# Substitutions in a minibinder against CcmA

A leucine sits in a loop just beyond a β-strand of CcmA, a cell shape determination protein from Halalkalibacter. Together, the loop and strand offer a binder greasy side chains to pack against and backbone groups to pair with. All structures here are models, and every statement about binding comes from computation, not experiment.

Target sequence: MNMISTNGQEEDMVIECDTLLTGTFNGNLTVLPGAKLCLDALLHGDLYLKKNSIVTIQSTIVGNIYNEGARVELMGLVEGEMIEV

Starting binder, 92 residues: MSELEKKILKKIGKFLKKRYKNMVNIEVTDDYIVVYSKNGSIIRYSLKMYAKELSKMDEEELLDLLKEKDEKKLFKKILKRIKKRIKKKIKN

Predicted starting complex, target first:
Amino acid sequence: MNMISTNGQEEDMVIECDTLLTGTFNGNLTVLPGAKLCLDALLHGDLYLKKNSIVTIQSTIVGNIYNEGARVELMGLVEGEMIEV
Amino acid sequence: MSELEKKILKKIGKFLKKRYKNMVNIEVTDDYIVVYSKNGSIIRYSLKMYAKELSKMDEEELLDLLKEKDEKKLFKKILKRIKKRIKKKIKN
């Protein structure tokens, strides 16, 4: 399991394996099939969820979620929209 | 949790159920609402965050929310309040 702590990073990231993300992340995140993201970071960006990905959202997402068939546990806040793609 | 808060949470559940017209199934538990969609997605909404925000409201605010007959507008009012609280925290 990757454990990543960020402080205002300004570039996109692709989640390819099980990851815990904490802190503040500035950019878009993509979660690949088979990967699990525990999002405990304030996300200033959009979240792209590929088919058969898993995300647990424990903090705030300022952007939108584009959900292409993922399992989503929404325990925090999404300021944007949950969009089924 | 007060009776007013329970009524509001029930209305939130009704709105979420109605919002997903293309859903294959919906499961309602004491702590979660689970939506199963045609594209294979599974979305679990925790009711705990909404309950926490409602617990911060006084009786006048809760009664004002209950006057709102449109469940979508009710849900949006609660979301707006949560968003405002989060913005306040970020500035601090």

The binder's third strand pairs with the backbone of target A70, V72 and L74. Binder M49, I82 and I86 gather around the loop leucine, target L77, while binder N39 reaches target N67, E84 and V85. Each design below substitutes binder residues in the template, meaning the best design so far, and is compared with it.

## N to H at position 39, I to T at position 86

With these two substitutions, predicted affinity decreases sharply, and the complex cannot be modelled reliably. In the template, loop residue N39 hydrogen-bonds to the backbone of target N67 and V85, and I86 in helix 4 packs against target T60 and L77. A histidine ring may not reproduce the amide's bonds, and threonine offers less hydrophobic surface. Either could be responsible.

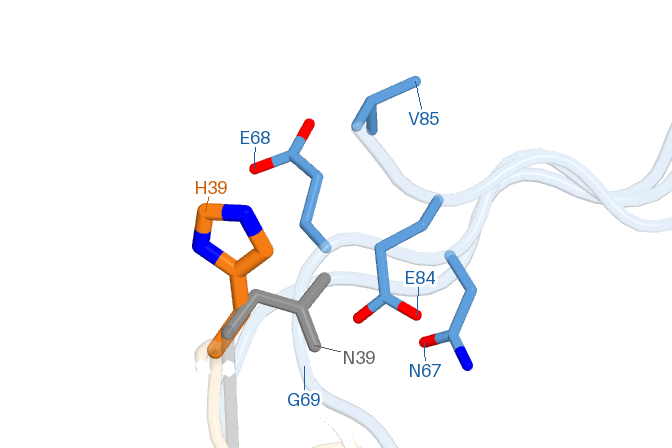
N to H at position 39 near target N67, E84 and V85, with the old side chain gray, the new one orange and target residues blue. Dashes in these pictures mark polar contacts in a single prediction; some don't hold up in repeat predictions, and the text doesn't count them.

## K to T at position 83, I to W at position 90

This pair in helix 4 leaves predicted affinity about the same, so the template stays. T83 still touches target E79 but loses the lysine's hydrogen bond to its backbone, while binder K87 gains a salt bridge to E79, perhaps compensating. W90 rests on target L42 just as isoleucine does.

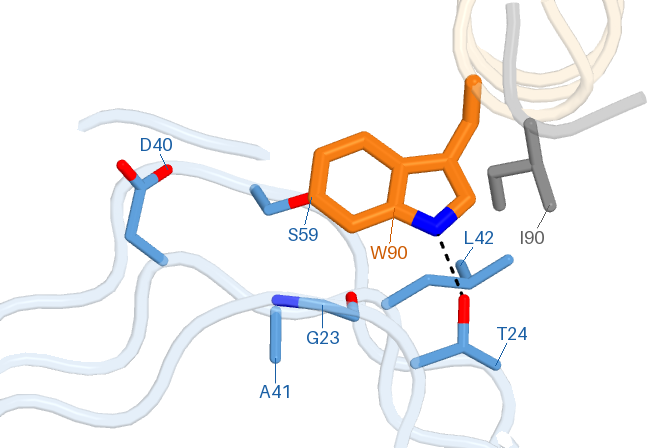
I to W at position 90 near target L42 and S59, with the old binder laid onto the new pose.

## S to T at position 46, I to V at position 90

The modelled interface deteriorates with these substitutions, and the binder's placement becomes uncertain. Template S46, in strand 3, pairs with the backbone of target L74 and touches M75, while I90 contacts target L42. Threonine adds a methyl group and valine removes one, but their effects cannot be separated here.

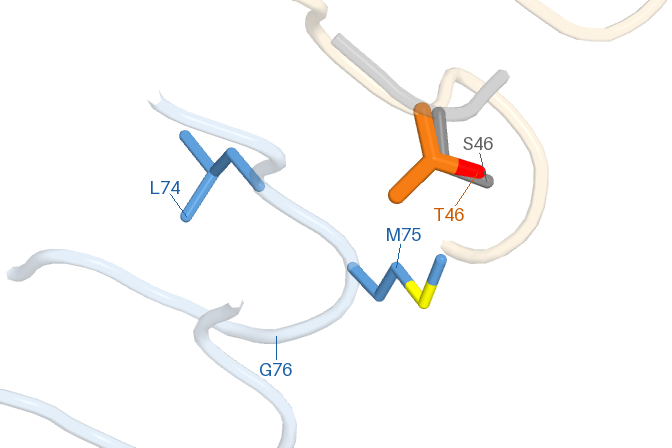
S to T at position 46 beside target L74, M75 and G76.

## Y to Q at position 20, I to L at position 82

Together these substitutions bring a predicted gain, and both enter the template. Loop position 20 has no consistent target contact before or after. In helix 4, I82 packs against target L77, whereas L82 has no steady partner in this model. The contacts do not explain the gain.

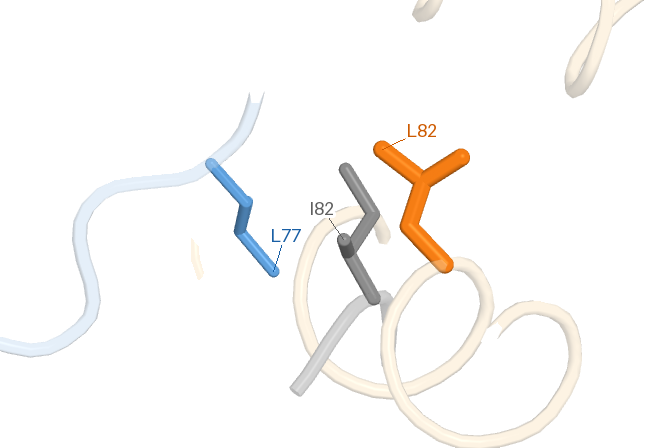
I to L at position 82 near target L77.

## I to L at position 42

Predicted affinity is lower with leucine here. Both residues pair with the backbone of target A70 and V72 and lie against R71, so the contacts look alike. Isoleucine branches at its β-carbon and generally favors strands more than leucine does, which may help hold strand 3 in shape for pairing.

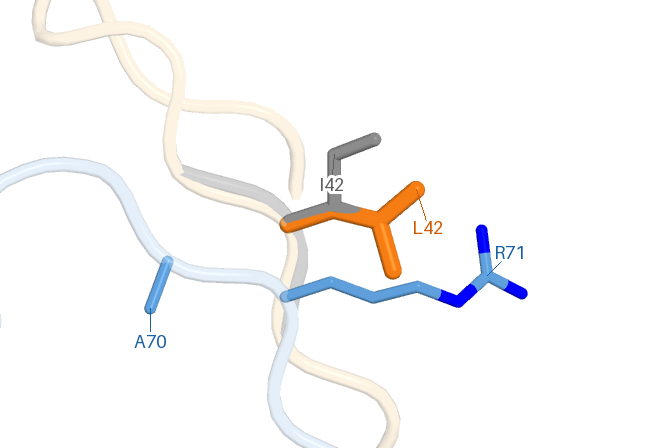
I to L at position 42 beside target A70 and R71.

## S to T at position 41

Threonine at this strand 3 position makes the modelled interaction weaker. S41 lies against target G69, whereas T41 touches target N67 instead. A glycine lets a partner approach closely, and the added methyl group may spoil that fit, even though threonine suits strands in general.

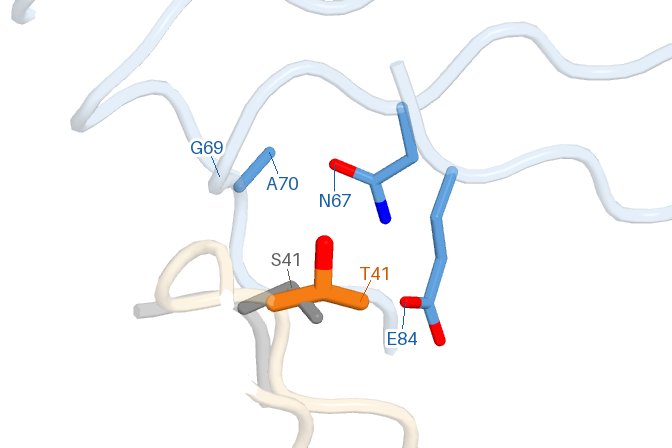
S to T at position 41 near target N67, G69 and A70.

## I to K at position 43, K to E at position 83

This design suffers a large predicted loss and yields no trustworthy model of the complex. Template I43 packs against target V72 and M82, a hydrophobic patch where a charged lysine would probably be unwelcome. Binder K83 forms a salt bridge with target E79 in the current template, and glutamate would put like charges together. Both substitutions are plausible culprits.

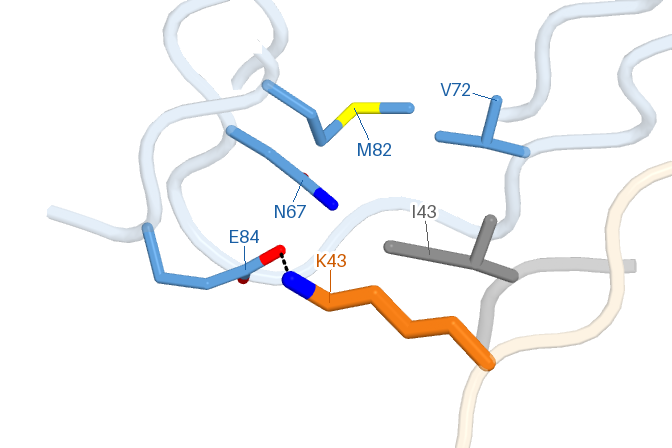
I to K at position 43 near target V72 and M82.

## K to N at position 38, R to F at position 44

Predicted affinity is far lower for this pair, again without a dependable binding arrangement. Loop residue K38 only grazes target E84. Binder R44 pairs with the backbone of target V72 and L74 and forms a salt bridge with E73. Phenylalanine could keep the backbone bonds but not the charge pairing, making it the likelier cause, though it is not tested alone.

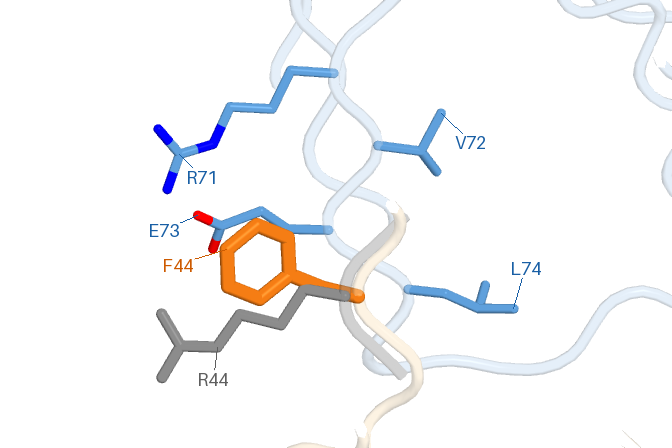
R to F at position 44 near target R71, V72, E73 and L74, with the variant laid onto the earlier design's pose.

## S to D at position 37

This single substitution makes the modelled interaction much weaker, and the binder no longer settles into a clear position. S37, in strand 2, only brushes target E84. Aspartate would bring a negative charge close to that glutamate, so repulsion is a reasonable inference. Even a marginal contact can restrict which side chains fit.

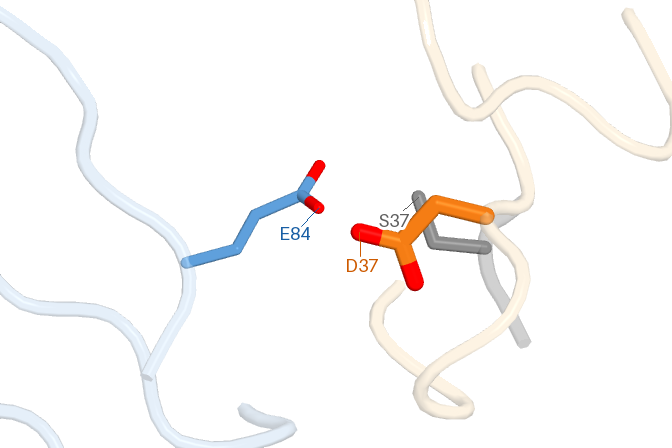
S to D at position 37 near target E84.

## L to H at position 79

With histidine at this helix 4 position, predicted affinity increases, and the design becomes the template. Binder H79 packs against target L77, as the leucine does, while binder I42 loses its contact with target R71. The flat ring may fit against L77 while tolerating nearby water better, but the contacts alone do not show why it helps.

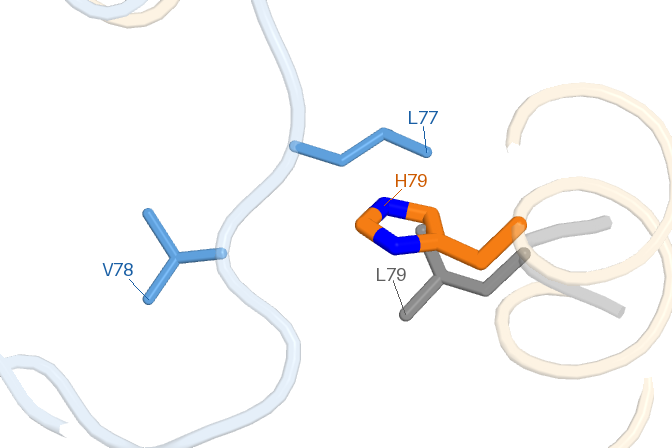
L to H at position 79 beside target L77 and V78.

## G to A at position 40, I to V at position 86

A predicted loss follows these substitutions. Position 40, in strand 3, skims target G69 with either residue. I86 packs against target L77, but the shorter valine has no steady contact. That lost packing may outweigh the contacts gained by binder N22 and N39 with target E84 and by I42 with target R71, although alanine could also contribute.

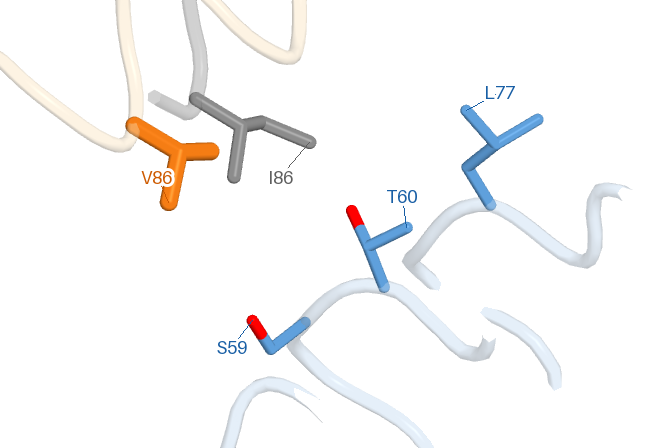
I to V at position 86 near target S59, T60 and L77.

## S to H at position 37, S to N at position 46

The modelled interface improves greatly with this pair, and both substitutions are carried forward. In the current template, S37 hydrogen-bonds to target E84. H37 packs against it instead, without aspartate's negative charge. N46 only grazes target L74 and M75, giving up the serine's backbone pairing with L74.

Elsewhere, binder S41 trades packing on target G69 for hydrogen bonds to N67 and the G69 backbone. Binder N39 packs against target E84, while N22 loses its hydrogen bond to it. The gain may come from a better fit at this end of the strand, but neither substitution can be credited individually.

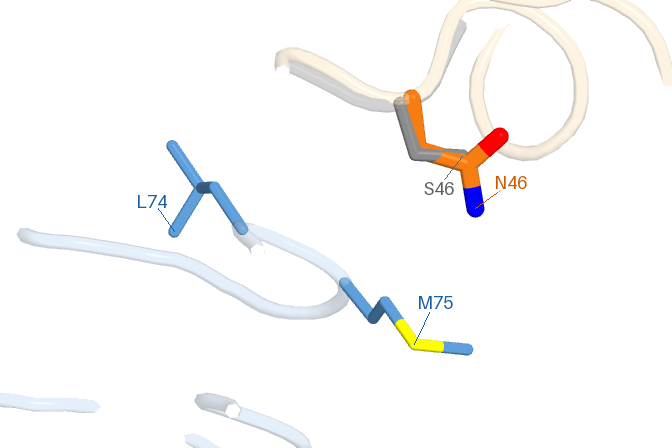
S to N at position 46 near target L74 and M75.

## M to K at position 49, K to A at position 87

Predicted affinity decreases steeply with these substitutions. M49, in helix 2, packs against target G76, whereas K49 hydrogen-bonds to the backbone of target M75. Binder L82 also loses contact with target L77, and I86 with target S59. Position 87 has no steady contact either way, so suspicion falls on lysine disturbing the packing around the loop, without proof.

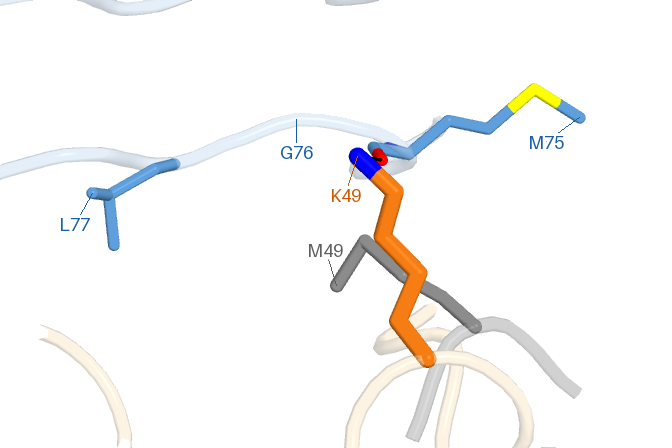
M to K at position 49 near target M75, G76 and L77.

## K to E at position 83

Tested alone, this charge reversal makes the modelled interaction weaker. The salt bridge with target E79 gives way to neighboring negative charges, although E83 touches target L77. Binder S41 also loses its hydrogen bonds to target N67 and G69. Since neutral threonine is tolerated here in an earlier pair, repulsion may matter more than the missing lysine.

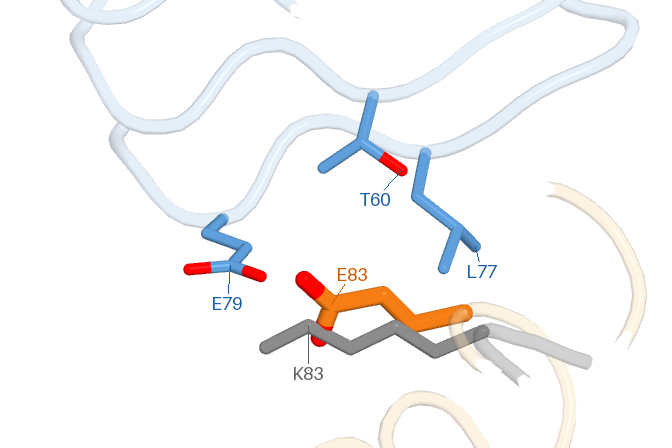
K to E at position 83 near target T60, L77 and E79.

## R to L at position 19, K to E at position 83

With both substitutions, predicted affinity is again lower than the template's. Position 19, in helix 1, makes no lasting target contact as arginine or leucine. E83 once more touches target L77 and sits close to E79 with no salt bridge, and the distant leucine does not rescue it.

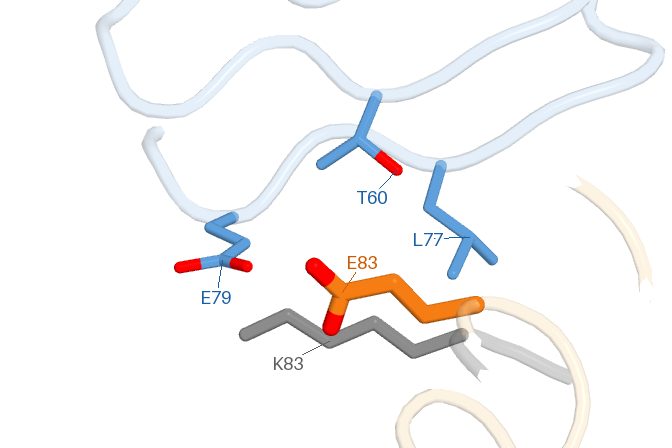
K to E at position 83, from the design that also carries L19, near target L77 and E79.

## F to Q at position 75, K to R at position 80

The modelled interface deteriorates with this helix 4 pair. Neither original residue steadily contacts the target. Q75 just reaches target L77, and R80 has no consistent partner. Binder M49 gains contact with target M75, but L82 and I86 both lose target L77. Removing phenylalanine may alter how the helix sits, although the cause is not isolated.

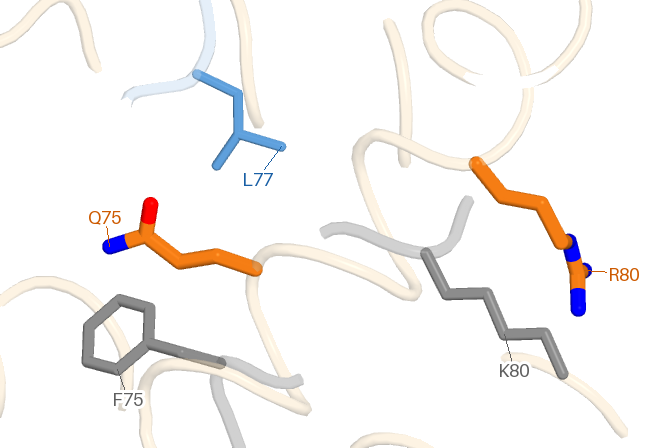
F to Q at position 75 and K to R at position 80, shown with target L77.

## The resulting binder

The best design carries Y to Q at position 20, S to H at position 37, S to N at position 46, L to H at position 79 and I to L at position 82. Its predicted affinity is far higher than that of the starting binder, and its interface is modelled with confidence.

Final sequence: MSELEKKILKKIGKFLKKRQKNMVNIEVTDDYIVVYHKNGSIIRYNLKMYAKELSKMDEEELLDLLKEKDEKKLFKKIHKRLKKRIKKKIKN

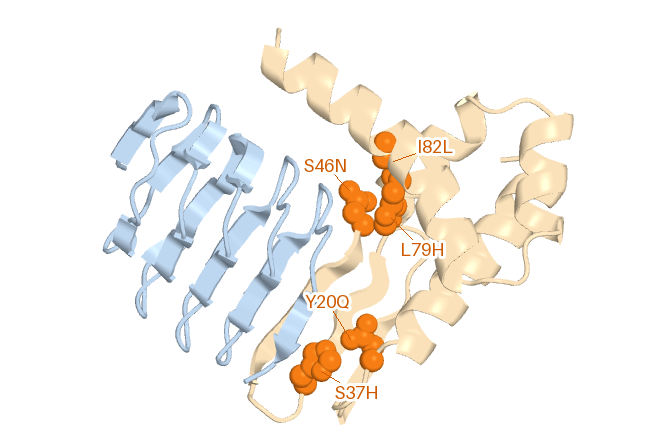
The whole final complex, with the target pale blue, the binder pale orange and side chains that differ from the start as orange spheres.

## What CcmA wants from a binder

The predictions favor a strand that pairs with target A70, V72 and L74 through binder positions 42 and 44. Isoleucine is preferred to leucine at 42, and serine to threonine at 41. Evidence from paired substitutions also supports keeping hydrophobic I43 against target V72 and M82, positive R44 opposite target E73, and the amide of N39 by target N67 and V85.

Around the target's G76 and L77, the models favor close packing from binder M49, H79, L82 and I86. Designs that shorten position 86 or put lysine at 49 fare worse, though each carries another substitution.

Near the target's glutamates, the predictions favor K83 facing E79 and H37 against E84, the latter tested only together with N46. The clearest thing to avoid is an acidic side chain at binder position 37 or 83, where each one tried lowers predicted affinity even on its own.